# Design review: a helical minibinder for a PemK/MazF family toxin

The starting design was an 83-residue helical minibinder, modelled against a bacterial PemK/MazF family toxin from a type II toxin-antitoxin system.

Target sequence: MKRGDIALVAGGVYARKPRPALIIQADVFEGTESVTVCPFTTTMVDAPLLRFQVTAEDDNGLTENSSLMVDKLTTVRRQNLREVIGRLSPHQIVEVERRLMVFLGLAD

Starting binder sequence: SKEEKKFYFQTLANMFGLFSANGVFEKNPEKKEKFFSLGKKALKSKEGVDEFESFVLNEMGGELSEKDRKEFLDLLKALKASV

Backbone model:
């Protein structure tokens, strides 16, 4: 699993059913027991600085148009990561990183 | 450098994720803003690093599971080395 992959996450506090999440953990932290992710939702909220819209397509593996929740950045155990269902494009990953920098207060 | 700033961003994001997963910011919403403020300050000076370290260790570190505390300490060490 690599940064930019979309994986299903199940167990723990998140859901009985697997839910998609974007892996944003840097690849240099490979081998940790925890993985940093941002979850997707199909609930649409008008919050463009904290949400990133993703259209469902074969490359990303989403079954419905979804919103990435940058403000719900969290960690999950590697054992709760199911399968990788797709990836964001390199352009989309850059856009997500920009929103994360804003959220974390690091944007100048 | 650009690489050092990117590494700092990624390390800070991972640390945020650990505290978020342990419910720290849900229980203490005010600590989220302080985390961001001190995290930015740590990028600018050694005094900022000391202040950030004290905050995350003393005010948030106790909420982490034993496994997450170990990973947190490794991330904190990496963050300090990046600034």
């Amino acid at each position: 699993m690599k940064r930019g992959d979309i994986a299903l996450v199940a167990g723990g506090v998140y859901a009985r059913k697997p839910r998609p999440a974007l892996i944003i953990q840097a690849d240099v932290f490979e081998g940790t027991e925890s993985v940093t992710v941002c979850p997707f939702t199909t609930t649409m909220v008008d919050a463009p600085l904290l949400r990133f819209q993703v259209t469902a397509e074969d490359d990303n593996g989403l079954t419905e148009n979804s919103s990435l929740m940058v403000d719900k950045l969290t960690t999950v155990r590697r054992q709760n990561l199911r399968e990788v269902i797709g990836r964001l494009s390199p352009h989309q990953i850059v856009e997500v990183e920009r929103r994360l920098m804003v959220f974390l207060g690091l944007a100048d | 450098s650009k690489e050092e700033k990117k590494f700092y961003f990624q390390t800070l994001a991972n640390m945020f994720g650990l505290f978020s997963a342990n419910g720290v910011f849900e229980k203490n919403p005010e600590k989220k803003e302080k985390f961001f403020s001190l995290g930015k300050k740590a990028l600018k000076s050694k005094e900022g690093v000391d202040e950030f370290e004290s905050f995350v260790l003393n005010e948030m570190g106790g909420e982490l599971s034993e496994k997450d505390r170990k990973e947190f300490l490794d991330l904190l060490k990496a963050l300090k080395a990046s600034v």

Binder helix 1 supplied most of the interface. Its Tyr8, Phe9, Leu12 and Phe16, joined by Phe36 from helix 2, covered a hydrophobic patch around target Leu100, Met101, Phe103, Leu104 and Leu106. Binder Phe7 lay against target Val28 and Phe29, and binder Gly17 made a backbone hydrogen bond with the target strand at Thr75. From helix 4, Leu75 also met target Phe29, while Lys67 and Asp68 formed salt bridges with target Glu33 and Arg77, respectively.

All structures were computer models, and every effect on binding was predicted from them rather than measured. Each step made one or more substitutions in the binder, working from the best design so far.

## 1. A21L

With A21L, predicted binding was much weaker. Binder Ala21 had rested against target Thr75, and the leucine variant could not be placed reliably. Helix 1 ran close to the target strand here, probably leaving room for a methyl group but not for leucine. The starting design was retained.

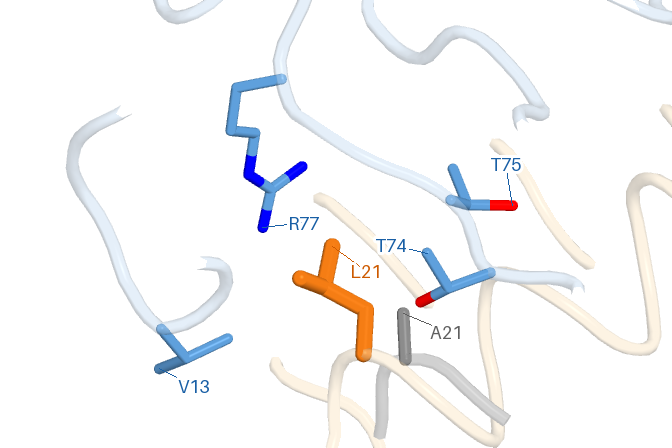
A21L beside target Val13, Thr74, Thr75 and Arg77, with the old side chain gray, the new one orange and target residues blue. These views use one predicted model apiece and draw its polar contacts as dashes; some don't hold up in repeat predictions, and the text doesn't count them.

## 2. N14S

N14S was computed to be favorable and was carried forward. On binder helix 1, Asn14 had hydrogen-bonded to target Thr36 and leaned on target Phe29. Serine kept the hydrogen bond and gave up the ring contact. Its hydroxyl may have met the threonine with easier geometry, though the contacts alone did not explain the gain.

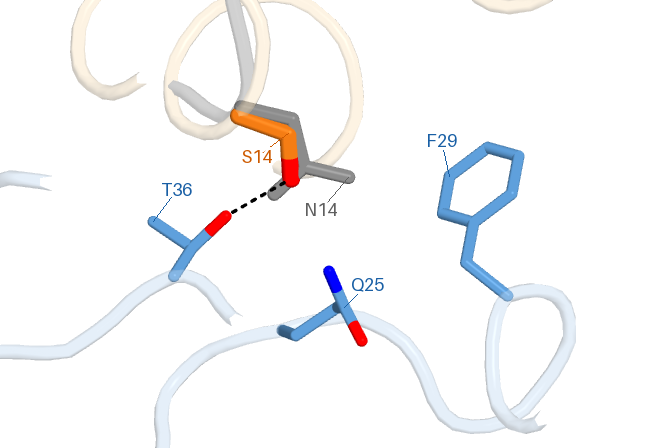
N14S with target Gln25, Phe29 and Thr36.

## 3. F7V and Y8I

Combining F7V and Y8I sent computed binding sharply down, and neither was kept. Binder Phe7 had covered target Val28 and Phe29, and binder Tyr8 had touched target Leu106. The variant had no dependable placement. Shorter, β-branched side chains plausibly lost reach and suited helix 1 less well, but the two effects could not be separated.

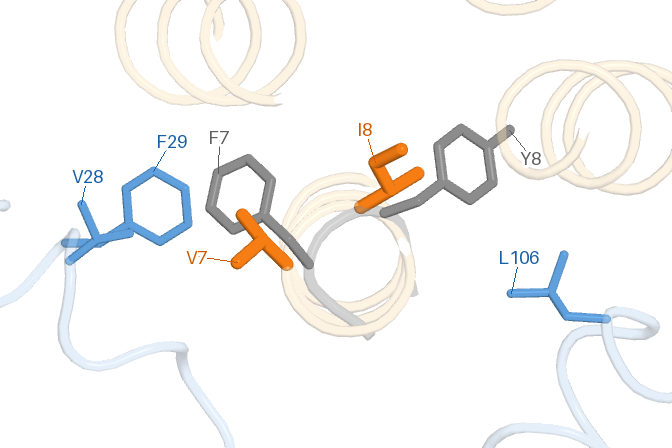
F7V and Y8I with target Val28, Phe29 and Leu106.

## 4. F16Y and K67Y

The variant carrying F16Y and K67Y was expected to be a weaker binder and was set aside. Binder Tyr16 met the same target residues as phenylalanine had: Leu73, Phe103 and Leu104. On helix 4, Tyr67 contacted and hydrogen-bonded to target Glu33, replacing lysine's salt bridge. Losing that charge pair was a possible cause, although this step did not isolate it.

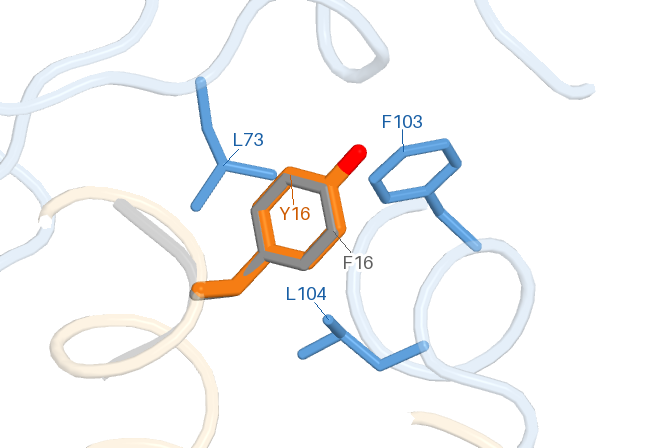
F16Y with target Leu73, Phe103 and Leu104.

## 5. G39M

G39M was computed to be strongly unfavorable, so glycine stayed. Gly39, on binder helix 2, had only grazed target Leu106, and the methionine variant yielded no trustworthy complex. A long side chain here may have crowded either the target loop or the binder's own helices.

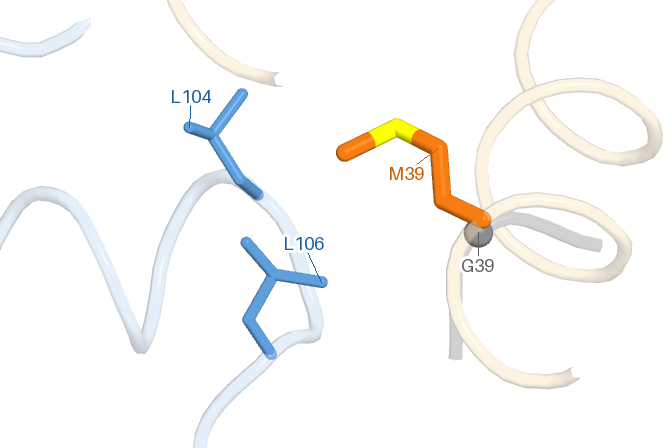
G39M near target Leu104 and Leu106.

## 6. F16L and L75V

Predicted binding was far weaker with F16L and L75V, and both were dropped. Binder Phe16 had nestled among target Leu73, Phe103 and Leu104, while binder Leu75 had met target Phe29. The variant's position on the target was uncertain. Both substitutions shrank hydrophobic side chains at the interface, and either could have left a gap.

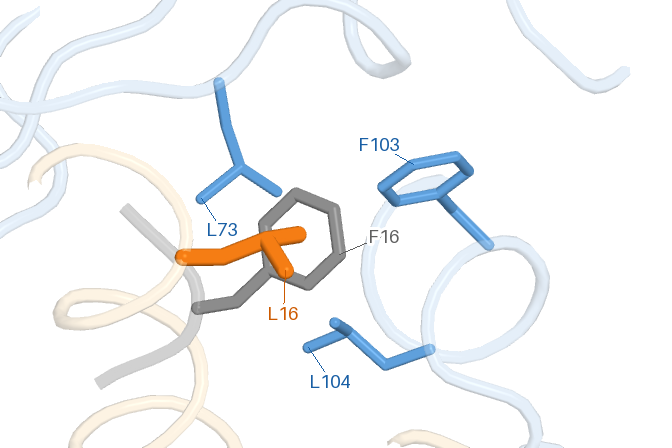
F16L, laid onto the earlier design's pose, with target Leu73, Phe103 and Leu104.

## 7. F9L and E71D

F9L and E71D together made computed binding go up substantially, and both joined N14S in the best design so far. On helix 1, Leu9 retained phenylalanine's contacts with target Glu97, Leu100 and Met101 but no longer reached Leu104 or Leu106. Binder Leu12 picked up target Leu104 and binder Phe7 gained target Ala26, while binder Ala21 lost target Thr75.

On helix 4, Asp71 preserved the hydrogen bonds to the backbone of target Glu33 and Ser34 and to the Ser34 side chain. It also touched target Thr32, and glutamate's close approach to the negative charge of target Glu33 was gone. The shorter acid may have held this loop with less repulsion, but this step alone could not divide the credit.

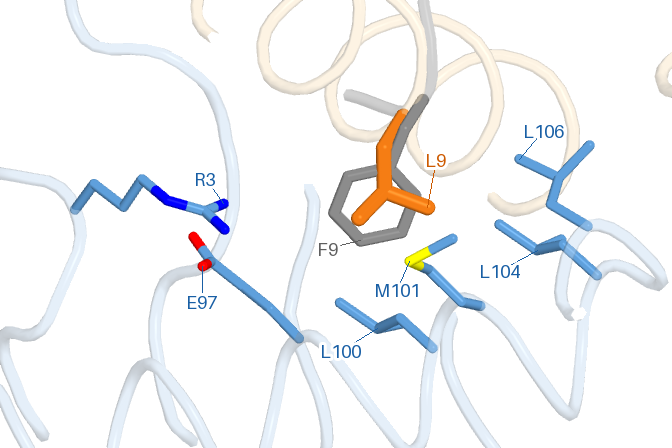
F9L with target Arg3, Glu97, Leu100, Met101, Leu104 and Leu106.

## 8. F16Y

On its own, F16Y left predicted binding essentially unchanged and was not adopted. The ring still sat against target Leu73, Phe103 and Leu104, although binder Asp71 lost its hydrogen bond to the target Ser34 side chain. Tolerance of the added hydroxyl pointed to K67Y as the likelier liability in step 4, with the caveat that the surrounding design had since changed.

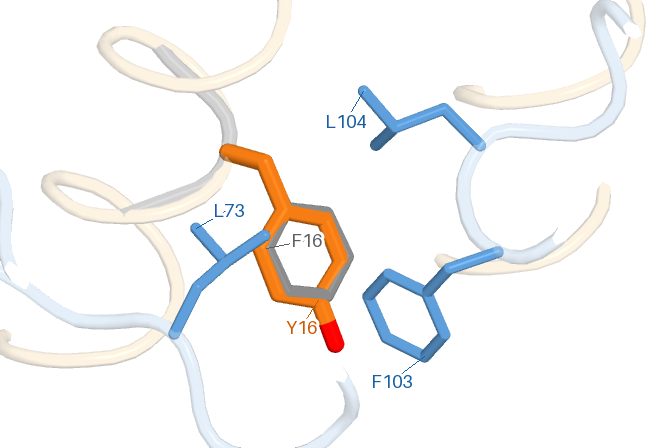
F16Y beside target Leu73, Phe103 and Leu104.

## 9. K40T

Computed binding went down with K40T, and lysine remained. On binder helix 2, Lys40 had made only glancing contact with target Gly105, Leu106 and Asp108. Threonine added a hydrogen bond to the target Gly105 backbone, and the target Ser34 side chain switched partners from binder Asp71 to Asp68. The new bond may not have repaid the loss of a positive charge near the target's acidic end.

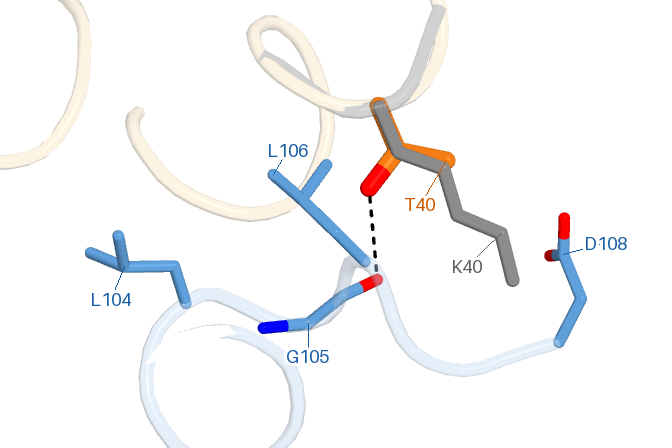
K40T with target Leu104, Gly105, Leu106 and Asp108.

## 10. S20I

S20I produced what was expected to be a much weaker binder, and it was discarded. By this stage, Ser20 on binder helix 1 only brushed target Leu73. Isoleucine added little beyond a faint touch on target Thr74, while binder Leu12 and Phe36 lost target Leu104 and Phe103, respectively. A β-branched group beside the strand may have nudged the binder off the hydrophobic patch.

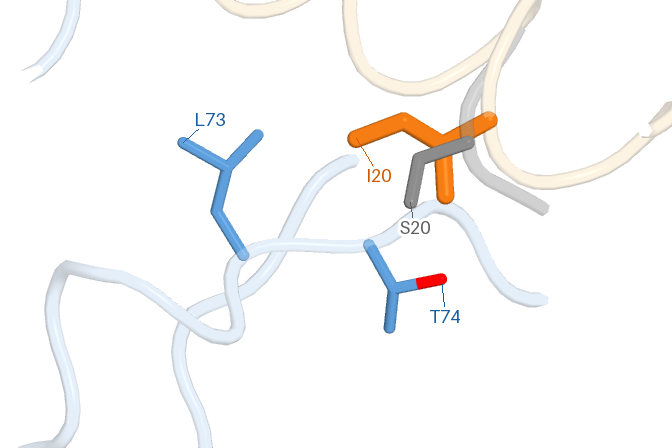
S20I with target Leu73 and Thr74.

## 11. L9F and D71L

The pairing of L9F with D71L was computed to be highly unfavorable and went no further. No reliable bound arrangement emerged. Binder Leu9 had contacted target Glu97, Leu100 and Met101, a site where earlier designs had accommodated phenylalanine. Suspicion therefore fell more on D71L, since a leucine side chain could not replace aspartate's hydrogen bonds to target Glu33 and Ser34, though neither substitution was isolated.

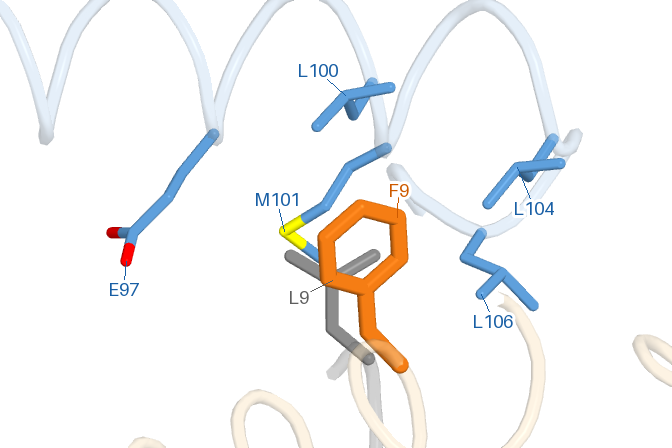
L9F with target Glu97, Leu100, Met101, Leu104 and Leu106.

## 12. A78T

A78T made predicted binding weaker, so alanine was kept. Both residues touched target Phe29 from binder helix 4, but the contacts of helix 1 shifted. Binder Leu9 and Ala21 gained target Leu106 and Thr75, while binder Phe7 and Leu12 lost target Ala26 and Leu104. Threonine's extra bulk or poorer fit to a helix may have altered how the binder sat.

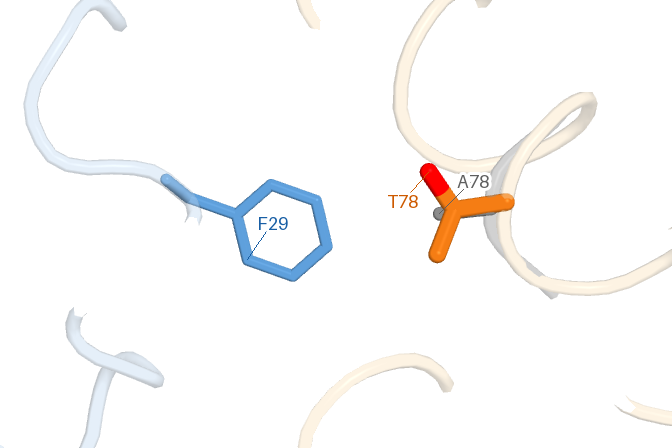
A78T beside target Phe29.

## 13. L18F

After L18F, computed binding stayed about level, and the best design so far kept its leucine. On binder helix 1, Phe18 maintained the contact with target Thr75 and extended to target Ser34. Binder Ser14, Ala21 and Lys40 gained contacts too, but binder Asp71 lost its bond to the target Ser34 side chain. The larger ring seemed to fit, with perhaps little to gain from such polar neighbors.

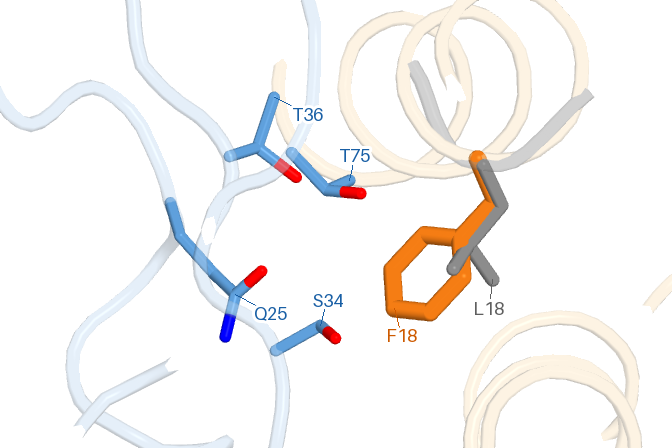
L18F with target Gln25, Ser34, Thr36 and Thr75.

## 14. L75A

Computed binding went down steeply with L75A, which was not kept. Binder Leu75 had lain against target Phe29, and the alanine variant could not be positioned with any certainty. A methyl group was probably too short to link helix 4 to that ring.

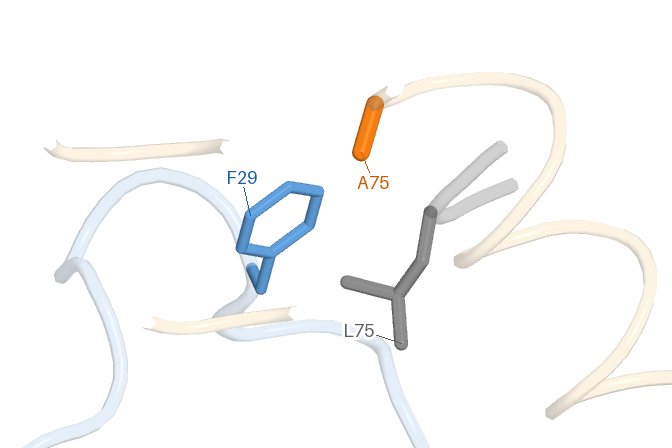
L75A, laid onto the earlier design's pose, with target Phe29.

## 15. L75F

With L75F, predicted binding was stronger, and this variant became the best design so far. Where leucine had met only target Phe29, phenylalanine also reached target Gln25 and Thr32. Binder Ser14 settled against target Thr36, and binder Asp71 against target Glu33. Together with the alanine result, this suggested a space beside the target loop that a large hydrophobic side chain filled more completely.

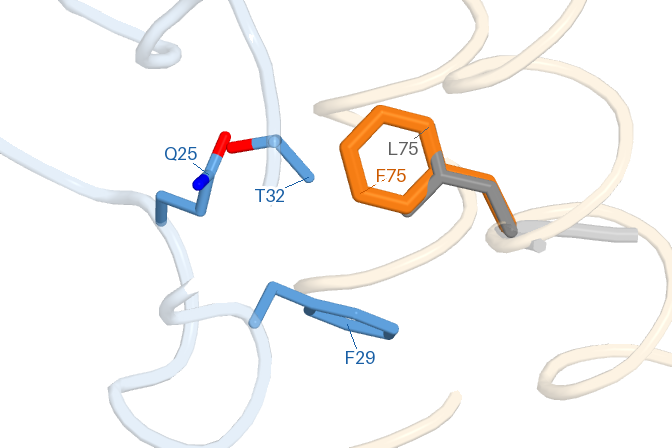
L75F with target Gln25, Phe29 and Thr32.

## 16. T11R

The T11R variant was expected to be a far weaker binder and was left behind. Thr11, on binder helix 1, had only skimmed target Phe29, and arginine gave no convincing model of the complex. A long, charged side chain probably fitted poorly among the hydrophobic groups gathered around that ring.

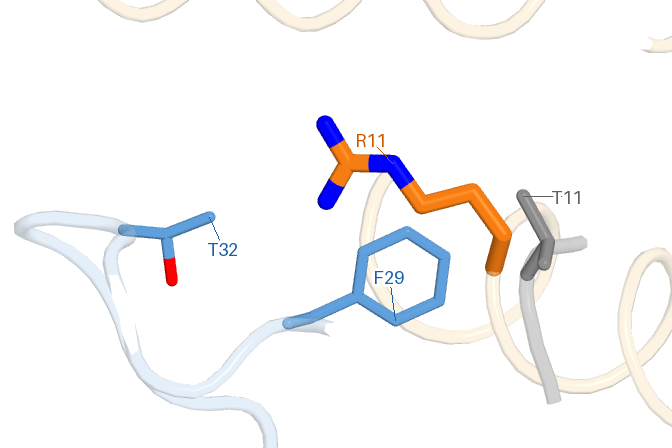
T11R near target Phe29 and Thr32.

## 17. D71E

The reversion D71E was computed to be very unfavorable, so aspartate stayed. Binder Asp71 had hydrogen-bonded to the backbone of both target Glu33 and Ser34. Glutamate kept only the first of these bonds, engaging the serine's side chain instead. Binder Phe75 also lost target Gln25 and Thr32, and binder Ser14 sat less snugly on target Thr36.

With charge unchanged, the extra methylene apparently spoiled the spacing between helix 4 and the target loop. This supported a real contribution from E71D in step 7, while leaving that of F9L unknown.

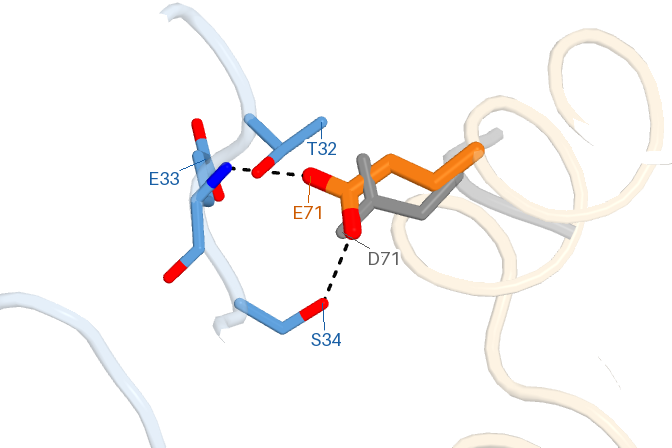
D71E with target Thr32, Glu33 and Ser34.

## 18. Y8K and S20Y

Y8K and S20Y together brought computed binding down, and neither was carried forward. Binder Lys8 had no lasting target partner, whereas tyrosine had covered target Leu106. Binder Tyr20 met target Thr74 more fully than serine had. Target Leu106 exchanged binder Leu12 for Leu43, and binder Phe36 lost target Phe103. Disturbed coverage of the hydrophobic patch was a plausible cause, but either substitution could have been responsible.

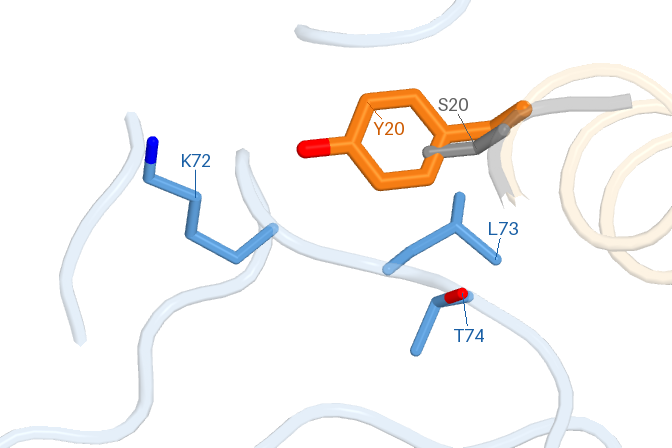
S20Y with target Lys72, Leu73 and Thr74.

## 19. S14Q

S14Q made no appreciable difference to predicted binding, and serine was retained. Binder Gln14 traded the hydrogen bond to target Thr36 for one to the target Ala26 backbone, and lay against target Gln25, Phe29 and Thr36. Elsewhere, binder Thr11 and Ala21 gained contacts while binder Lys6, Phe7 and Asp71 lost some. These changes may have balanced out, suggesting that small size was not essential here.

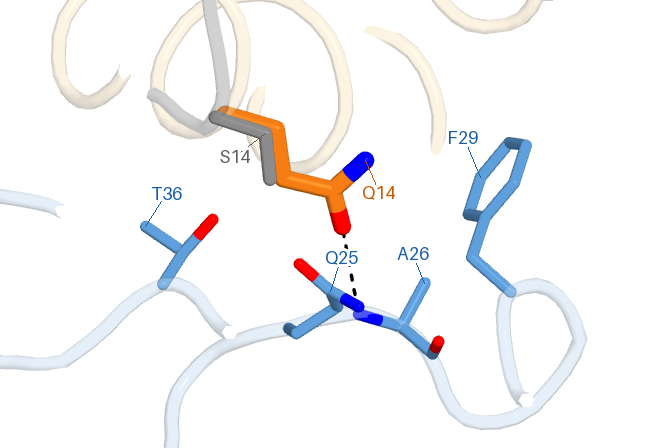
S14Q with target Gln25, Ala26, Phe29 and Thr36.

## The final design and what the target wants

The best design overall came from step 15 and carried F9L, N14S, E71D and L75F. Its predicted binding was much stronger than that of the starting design, and its interface was modelled with confidence.

Final binder sequence: SKEEKKFYLQTLASMFGLFSANGVFEKNPEKKEKFFSLGKKALKSKEGVDEFESFVLNEMGGELSEKDRKDFLDFLKALKASV

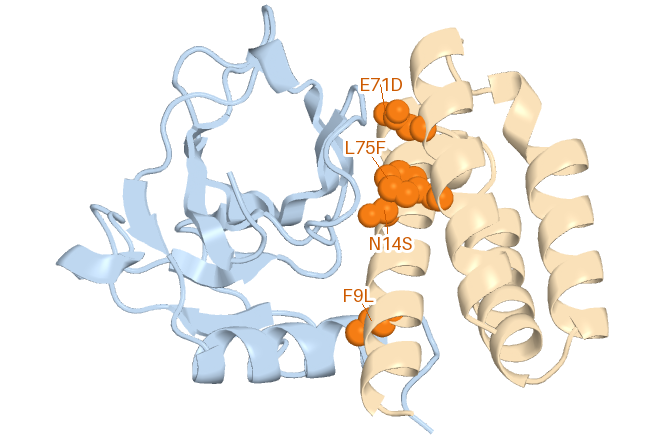
The whole final complex, with the target pale blue, the binder pale orange and side chains that differ from the start as orange spheres.

The predictions favored hydrophobic coverage of two target regions. Binder Tyr8, Leu9, Leu12, Phe16 and Phe36 covered the patch from target Leu100 to Leu106, with tyrosine also acceptable at binder position 16. Binder Phe7, Phe75 and Ala78 surrounded target Phe29, and at binder position 75 phenylalanine was preferred to leucine, with alanine far behind.

Among polar contacts, the clearest computed preference was for aspartate at binder position 71, a short acid able to hold the backbone of target Glu33 and Ser34. Serine or glutamine suited binder position 14. The predictions also favored keeping binder Lys40, which paired with target Asp108 in the final model, and less certainly binder Lys67 opposite target Glu33.

They argued against replacing the binder's small residues Thr11, Ser20, Ala21, Gly39 and Ala78 with the bulkier ones tried, since light contact did not imply spare room. Every variant that removed the aromatic ring at binder position 7, 8 or 16 was also computed to be unfavorable, so those rings appeared worth keeping, although each was only removed alongside a second substitution.